A phenylalanine on one of the target's strands sits at the heart of this site, where a loop and a helix of the binder meet on its ring. The target is a VaFE repeat-containing surface-anchored protein from the Terrabacteria group, possibly a single domain of it, and the design is a 63-residue minibinder.

Target sequence: KVAEHKDIEDDGQTVLITERIIKIHTTATDKDGNKEIEAGKDVTIIDTVTLEGLEVGTQYKLVGWQMLKEENAELLINGKRVESDYTFTADSETMKAEVAFTFDATSLDGKQLVTFEELYDLSNPDEPV

Starting binder: QEEARRRSRVILLPGFAGNFDEEYFEEFLEELFDEDMSESDRRFYLFVKERYLRLKARRERRQ

Folding the sequences together gives this model.
Amino acid sequence: KVAEHKDIEDDGQTVLITERIIKIHTTATDKDGNKEIEAGKDVTIIDTVTLEGLEVGTQYKLVGWQMLKEENAELLINGKRVESDYTFTADSETMKAEVAFTFDATSLDGKQLVTFEELYDLSNPDEPV
Amino acid sequence: QEEARRRSRVILLPGFAGNFDEEYFEEFLEELFDEDMSESDRRFYLFVKERYLRLKARRERRQ
């Protein structure tokens, strides 16, 4: 006499669907870590970006640009948005990247800049992550 | 302290990333907020806040 017990799950069993949560932290400084910089002709801002939750092996693109706080507008120099990007393949779930912006700041005395960053998963690049 | 106000300067504020780190976002909003902020500063504050809330709602709908 053979008894067989199978615990067959109903086809209505709930599947938990989770979405990868990527966290991005940024801080912008000059090369020496200062947040007040001289409004000169060749200013360089370095945005240090900390990324967590990356999928190892996935290709990403960071897209950064500068916003003028007082004008609620993208910073344009010679009609061109001050922007920089960085494409990489994740080697670990956590990393840091530096994104550099070099531009003429002579007209920006007293202005406040916010660096905006968006990260794209290039396997699904329609919207940032 | 006073010398920073006497030179031509560009001021770098905390950066913004459109992700779901609520602790970072709260710190960022606190740095932007000033009870006496100008109309333009208030518009920027609201722009950032509304952008974050839209991204957060989008993520919650996808979960």

That phenylalanine is target Phe116, which together with target Met67 and Val114 offers a nonpolar surface to the binder's third helix. The binder's short strand, residues 9 to 11, and its flanking loops form backbone hydrogen bonds with target segments 35 to 39 and 109 to 117. All structures and shifts in binding here come from computation, not experiment. Each variant is built on the running best, initially the starting binder, and changes always refer to binder residues.

## Variant 1: acidic strand residues

V10E, I11E, R43N and R59W together reduce predicted binding. The variant cannot be placed reliably, so the old contacts are the only guide. Binder Val10 lies among target Ile37, Ala39, Leu108 and Leu113, where burying a carboxylate is probably costly. Both replaced arginines are peripheral.

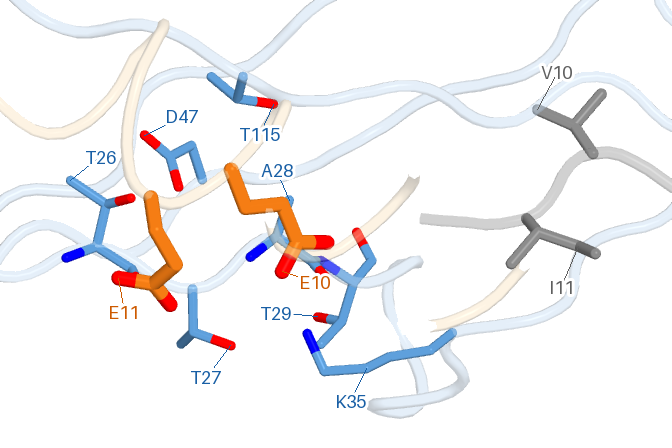
V10E and I11E overlaid on the earlier pose near target Thr26, Lys35 and Thr115, with old side chains gray, new ones orange and target residues blue. Throughout, dashed lines are the polar contacts of just the one model drawn; some don't hold up in repeat predictions, and the text doesn't count them.

## Variant 2: two phenylalanines

The pair F16L and F44M underperforms in silico. Both original rings touch target Phe116, and binder Phe44 also reaches target Met67, Lys69, Asn72 and Val114. No dependable complex emerges, which suggests that hydrophobicity alone cannot replace a broad, flat ring in at least one of these places.

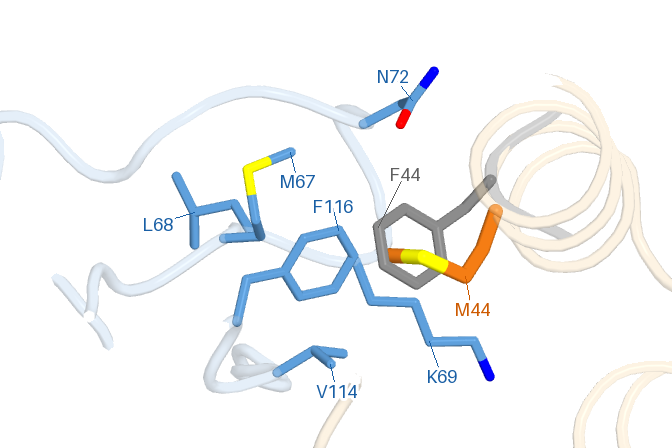
F44M beside target Met67, Val114 and Phe116.

## Variant 3: strand, loop and helix

Combining R9E, L13F, F16I and Y24G is predicted to be damaging. The binding mode is unresolved, but Glu9 would put a negative charge near target Glu36 and Asp109. The binder also gives up the rings that rest on target Phe116 and His25, so several causes are plausible.

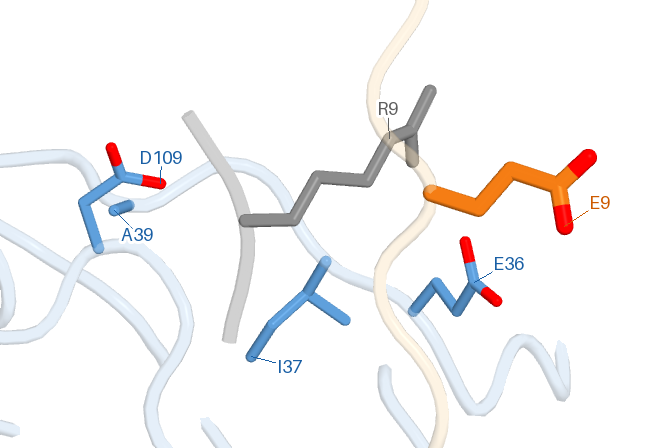
R9E superimposed on the earlier pose, with target Glu36 and Asp109.

## Variant 4: polar replacements

With R9N, G15Q, Y24S and S40N, the design is a poorer predicted binder and has no trustworthy placement. Serine is unlikely to cover target His25 as binder Tyr24 does. Glutamine may also crowd the loop where binder Gly15 skims target Thr26, Val114 and Thr115.

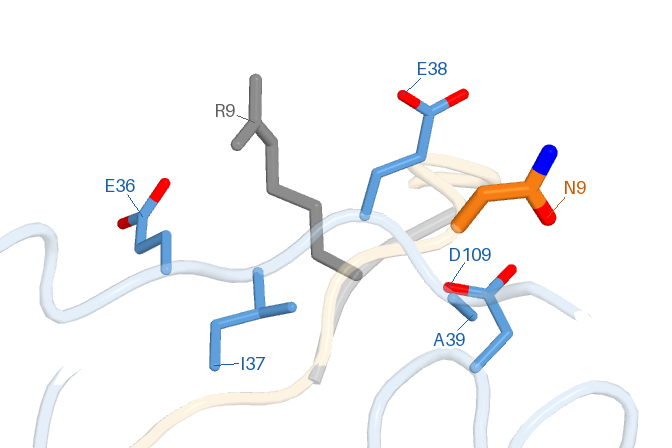
R9N near target Glu36, Glu38 and Asp109.

## Variant 5: a pair of glutamines

L13Q with F44Q is predicted to impair binding. Binder Leu13 and Phe44 both lie against target Val114 and Lys69, whose long side chain offers a hydrocarbon surface. Polar amides presumably cover this patch poorly, although there is no firm model of the new interface.

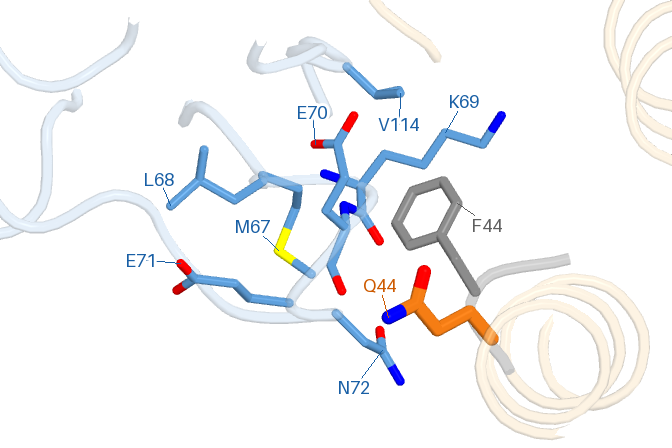
F44Q laid over the earlier pose, among target Met67, Lys69 and Val114.

## Variant 6: aromatic exchanges

Predicted binding is reduced by Y24F and F47W. The first removes the hydroxyl that can bond to the backbone of target Thr26, and the second enlarges a ring seated against target Met67, Asn72 and Phe116. With the geometry uncertain, either the missing bond or crowding could be responsible.

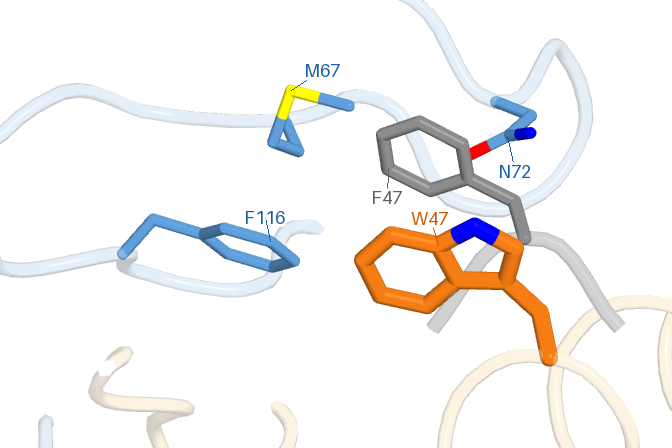
F47W with target Met67, Asn72 and Phe116.

## Variant 7: a ring and basic residues

L12F, D21R, R58K and R59K yield a poorer predicted binder, with no convincing docked arrangement. Binder Leu12 occupies a pocket lined by target Ala28, Ile37, Ile45 and Leu113, which may not accommodate a ring. Binder Arg21 would also bring positive charge close to target Lys23.

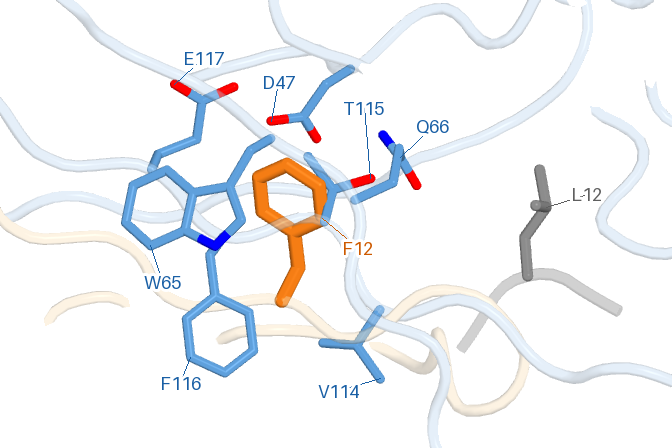
L12F mapped onto the earlier pose, with target Trp65, Thr115 and Phe116.

## Variant 8: a pair of tyrosines

N19Y plus F44Y underperforms the running best in silico. Binder Asn19 sits against target Lys23 and Ile24, where tyrosine may be too bulky, while position 44 gains a hydroxyl in largely nonpolar surroundings. Both readings are tentative, since the complex is poorly defined.

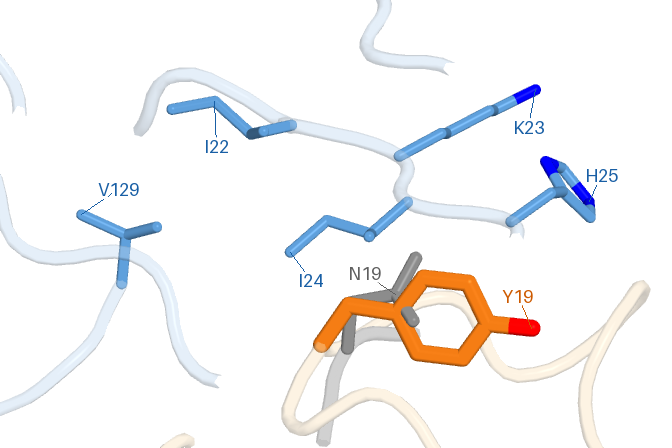
N19Y alongside target Lys23, Ile24 and Val129.

## Variant 9: isoleucines and the third helix

The set S8I, V10I, S40G and R43Q is predicted to impair binding, and its position on the target is unclear. Binder Ser8 lies against target Asp109, an awkward neighbour for a branched hydrocarbon. That is one possible cause, but the old contacts cannot separate the four changes.

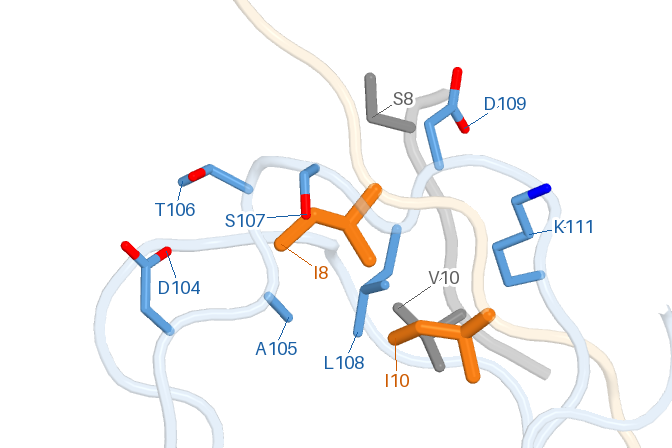
V10I and S8I overlaid on the earlier pose, near target Leu108, Asp109 and Lys111.

## Variant 10: moving an aspartate

Together, L13D and D21H are predicted to be damaging. No reliable structure results, but aspartate would replace the nonpolar contact of binder Leu13 with target Val114, and nearby target Lys69 apparently does not compensate. Position 21 meanwhile loses its negative charge beside target Lys23.

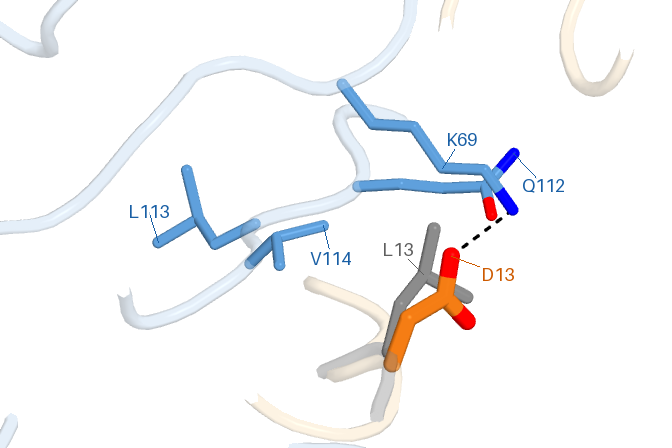
L13D next to target Lys69, Gln112 and Val114.

## Variant 11: strand region and second helix

Predicted binding is reduced with R9Y, L12N, Y24T and L32E, and the model settles on no clear pose. Binder Asn12 is a likely contributor, because an amide in the pocket formed by target Ile37, Ile45 and Leu113 would shed water with little in return.

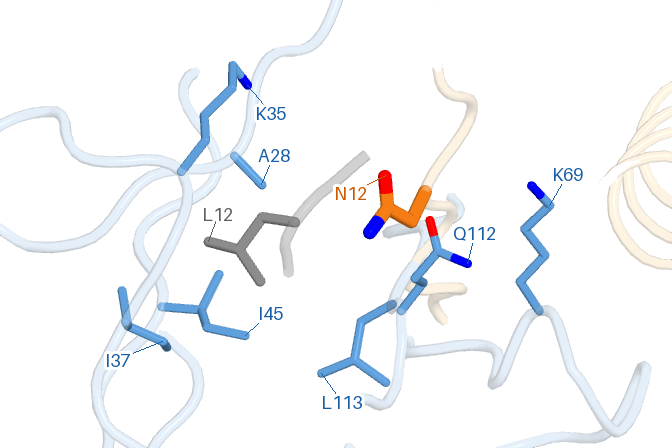
L12N superimposed on the earlier pose, with target Ile37, Ile45 and Leu113.

## Variant 12: four loop positions

A design carrying S8K, P14I, F16W and D21A underperforms in silico. Its contacts cannot be assigned with confidence. Losing proline may loosen the loop that pairs binder Phe16 with the backbone of target Thr115 and Glu117, and tryptophan may fit less well against target Phe116.

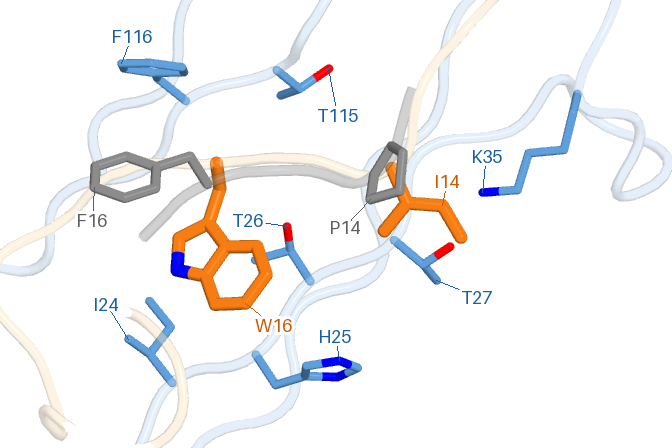
F16W and P14I near target Ile24, Thr26 and Phe116.

## Variant 13: aliphatic loop changes

L12M and G18I make a poorer predicted binder, lacking a well-defined complex. Flexible methionine may fill the pocket at target Ile37 and Ile45 less neatly than leucine. Binder Gly18 only grazes target Glu117 and Val129, but it may permit a turn that isoleucine resists. The starting binder remains the running best.

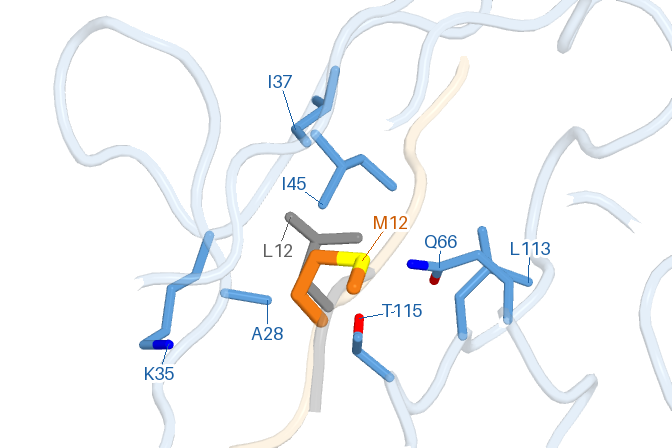
L12M among target Ala28, Ile37, Ile45 and Leu113.

## Variant 14: resizing side chains

S8G, V10I, I11V and F47M are predicted to improve binding greatly, and all four enter the running best. The backbone pairing at positions 8, 10 and 11 persists. Binder Ile10 meets target Ile37, Ala39, Leu108 and Leu113 as valine does, perhaps filling the space more completely, and binder Phe20 gains contact with target Ile24 and His25.

However, binder positions 8, 11 and 47 lose their packing against target Asp109, Gln112 and Met67, respectively, so the contacts do not readily explain so large a gain. V10I also appears in variant 9, and cannot simply be given the credit.

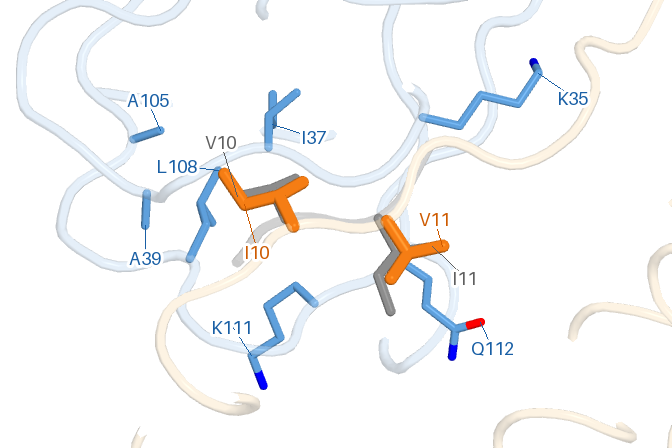
V10I and I11V with target Ile37, Leu108 and Gln112.

## Variant 15: positions 8 and 20

Adding G8N and F20M outperforms the running best in silico, and both are carried forward. Binder Asn8 keeps the backbone bond to target Ala39, now nestles against that residue, and gains a hydrogen bond from its own backbone to target Asp109. Binder Val48 comes into contact with target Phe116.

These gains seem to outweigh the losses. Binder Met20 largely withdraws from target Ile24, His25 and Thr26, and binder Arg9 loses a salt bridge to target Glu36.

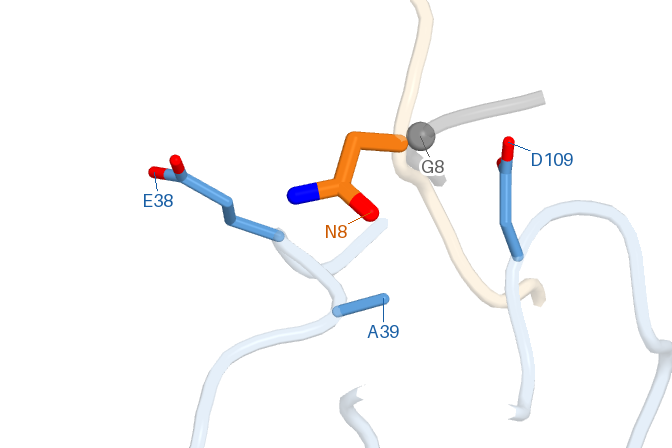
G8N beside target Glu38, Ala39 and Asp109.

## Variant 16: positions 14 and 44

P14I with F44L is predicted to be severely damaging, so neither is kept. No credible pose is found. Leucine probably cannot span the surface from target Met67 to Phe116 as binder Phe44 does. Binder Pro14 makes little contact but may shape the loop, and the two effects cannot be separated.

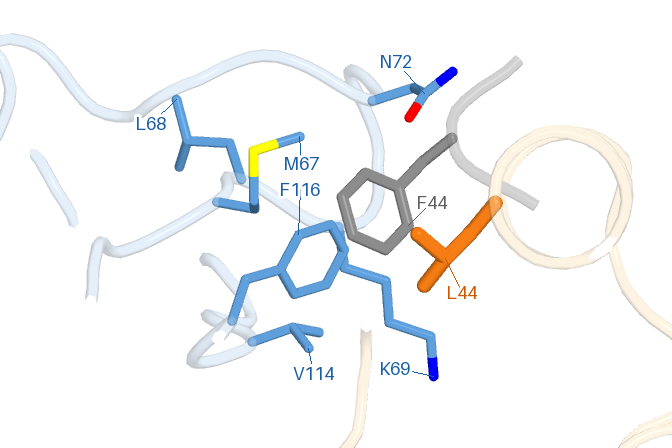
F44L against target Met67, Lys69, Val114 and Phe116.

## Variant 17: moving a serine

A17S together with S40G is predicted to be advantageous, and both join the running best. Binder Ser17 stays against target Ile24 and adds a hydrogen bond to the backbone of target Glu117. Nearby, binder Asn19 gains bonds to the backbone of target Ile24 and Val129, and binder Asp21 forms a salt bridge with target Lys23. A better-anchored loop plausibly outweighs the bond that position 40 no longer makes to the backbone of target Glu70.

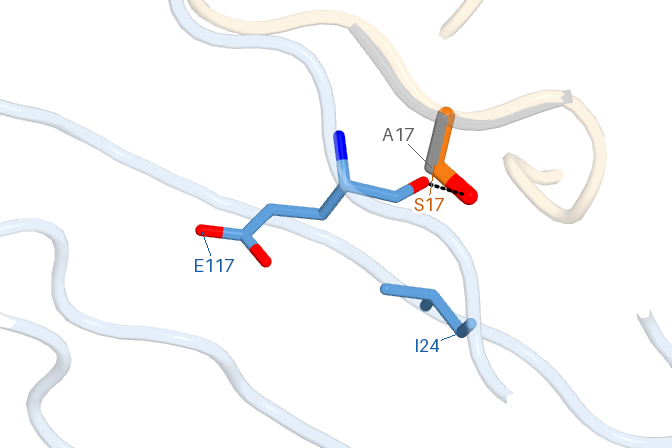
A17S with target Ile24 and Glu117.

## What the predictions favor

The overall best is variant 17, a far better predicted binder than the start, carrying S8N, V10I, I11V, A17S, F20M, S40G and F47M.

Final binder: QEEARRRNRIVLLPGFSGNMDEEYFEEFLEELFDEDMSEGDRRFYLMVKERYLRLKARRERRQ

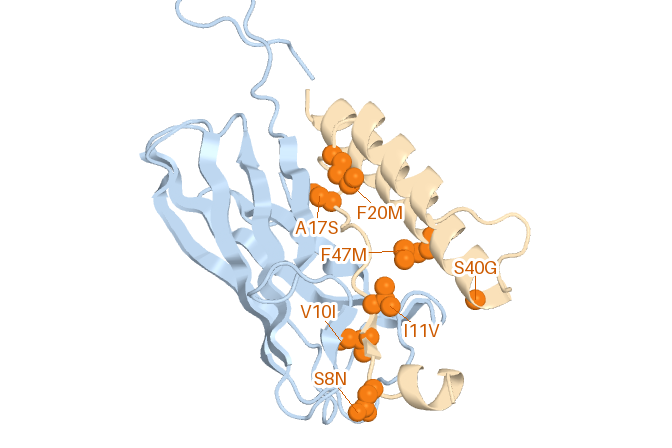
The whole final complex, with the target pale blue, the binder pale orange and side chains that differ from the start as orange spheres.

The predictions favor a binder that pairs its backbone with the target through residues 8 to 13 and anchors that stretch with aliphatic side chains. Binder Ile10 and Leu12 fill the pockets around target Ile37, and binder Leu13 covers target Val114. In the following loop, they favor keeping Pro14, Gly15 and Gly18, with Phe16 against target Phe116. Small polar residues at binder positions 17 and 19 bond to the target backbone, and an acid at 21 faces target Lys23.

On the third helix, the favored anchor is Phe44, since every variant replacing it underperforms in silico. Binder Met47 and Val48 add nonpolar cover for target Phe116, while binder Asp41, Arg51 and Arg58 complement the charges of target Lys69, Glu118 and Glu127.

The predictions argue against charged or polar side chains at binder positions 10, 12, 13 and 44, extra bulk at the loop's glycines, and larger rings at 16 or 47. Because every variant combines changes, each of these preferences remains an inference.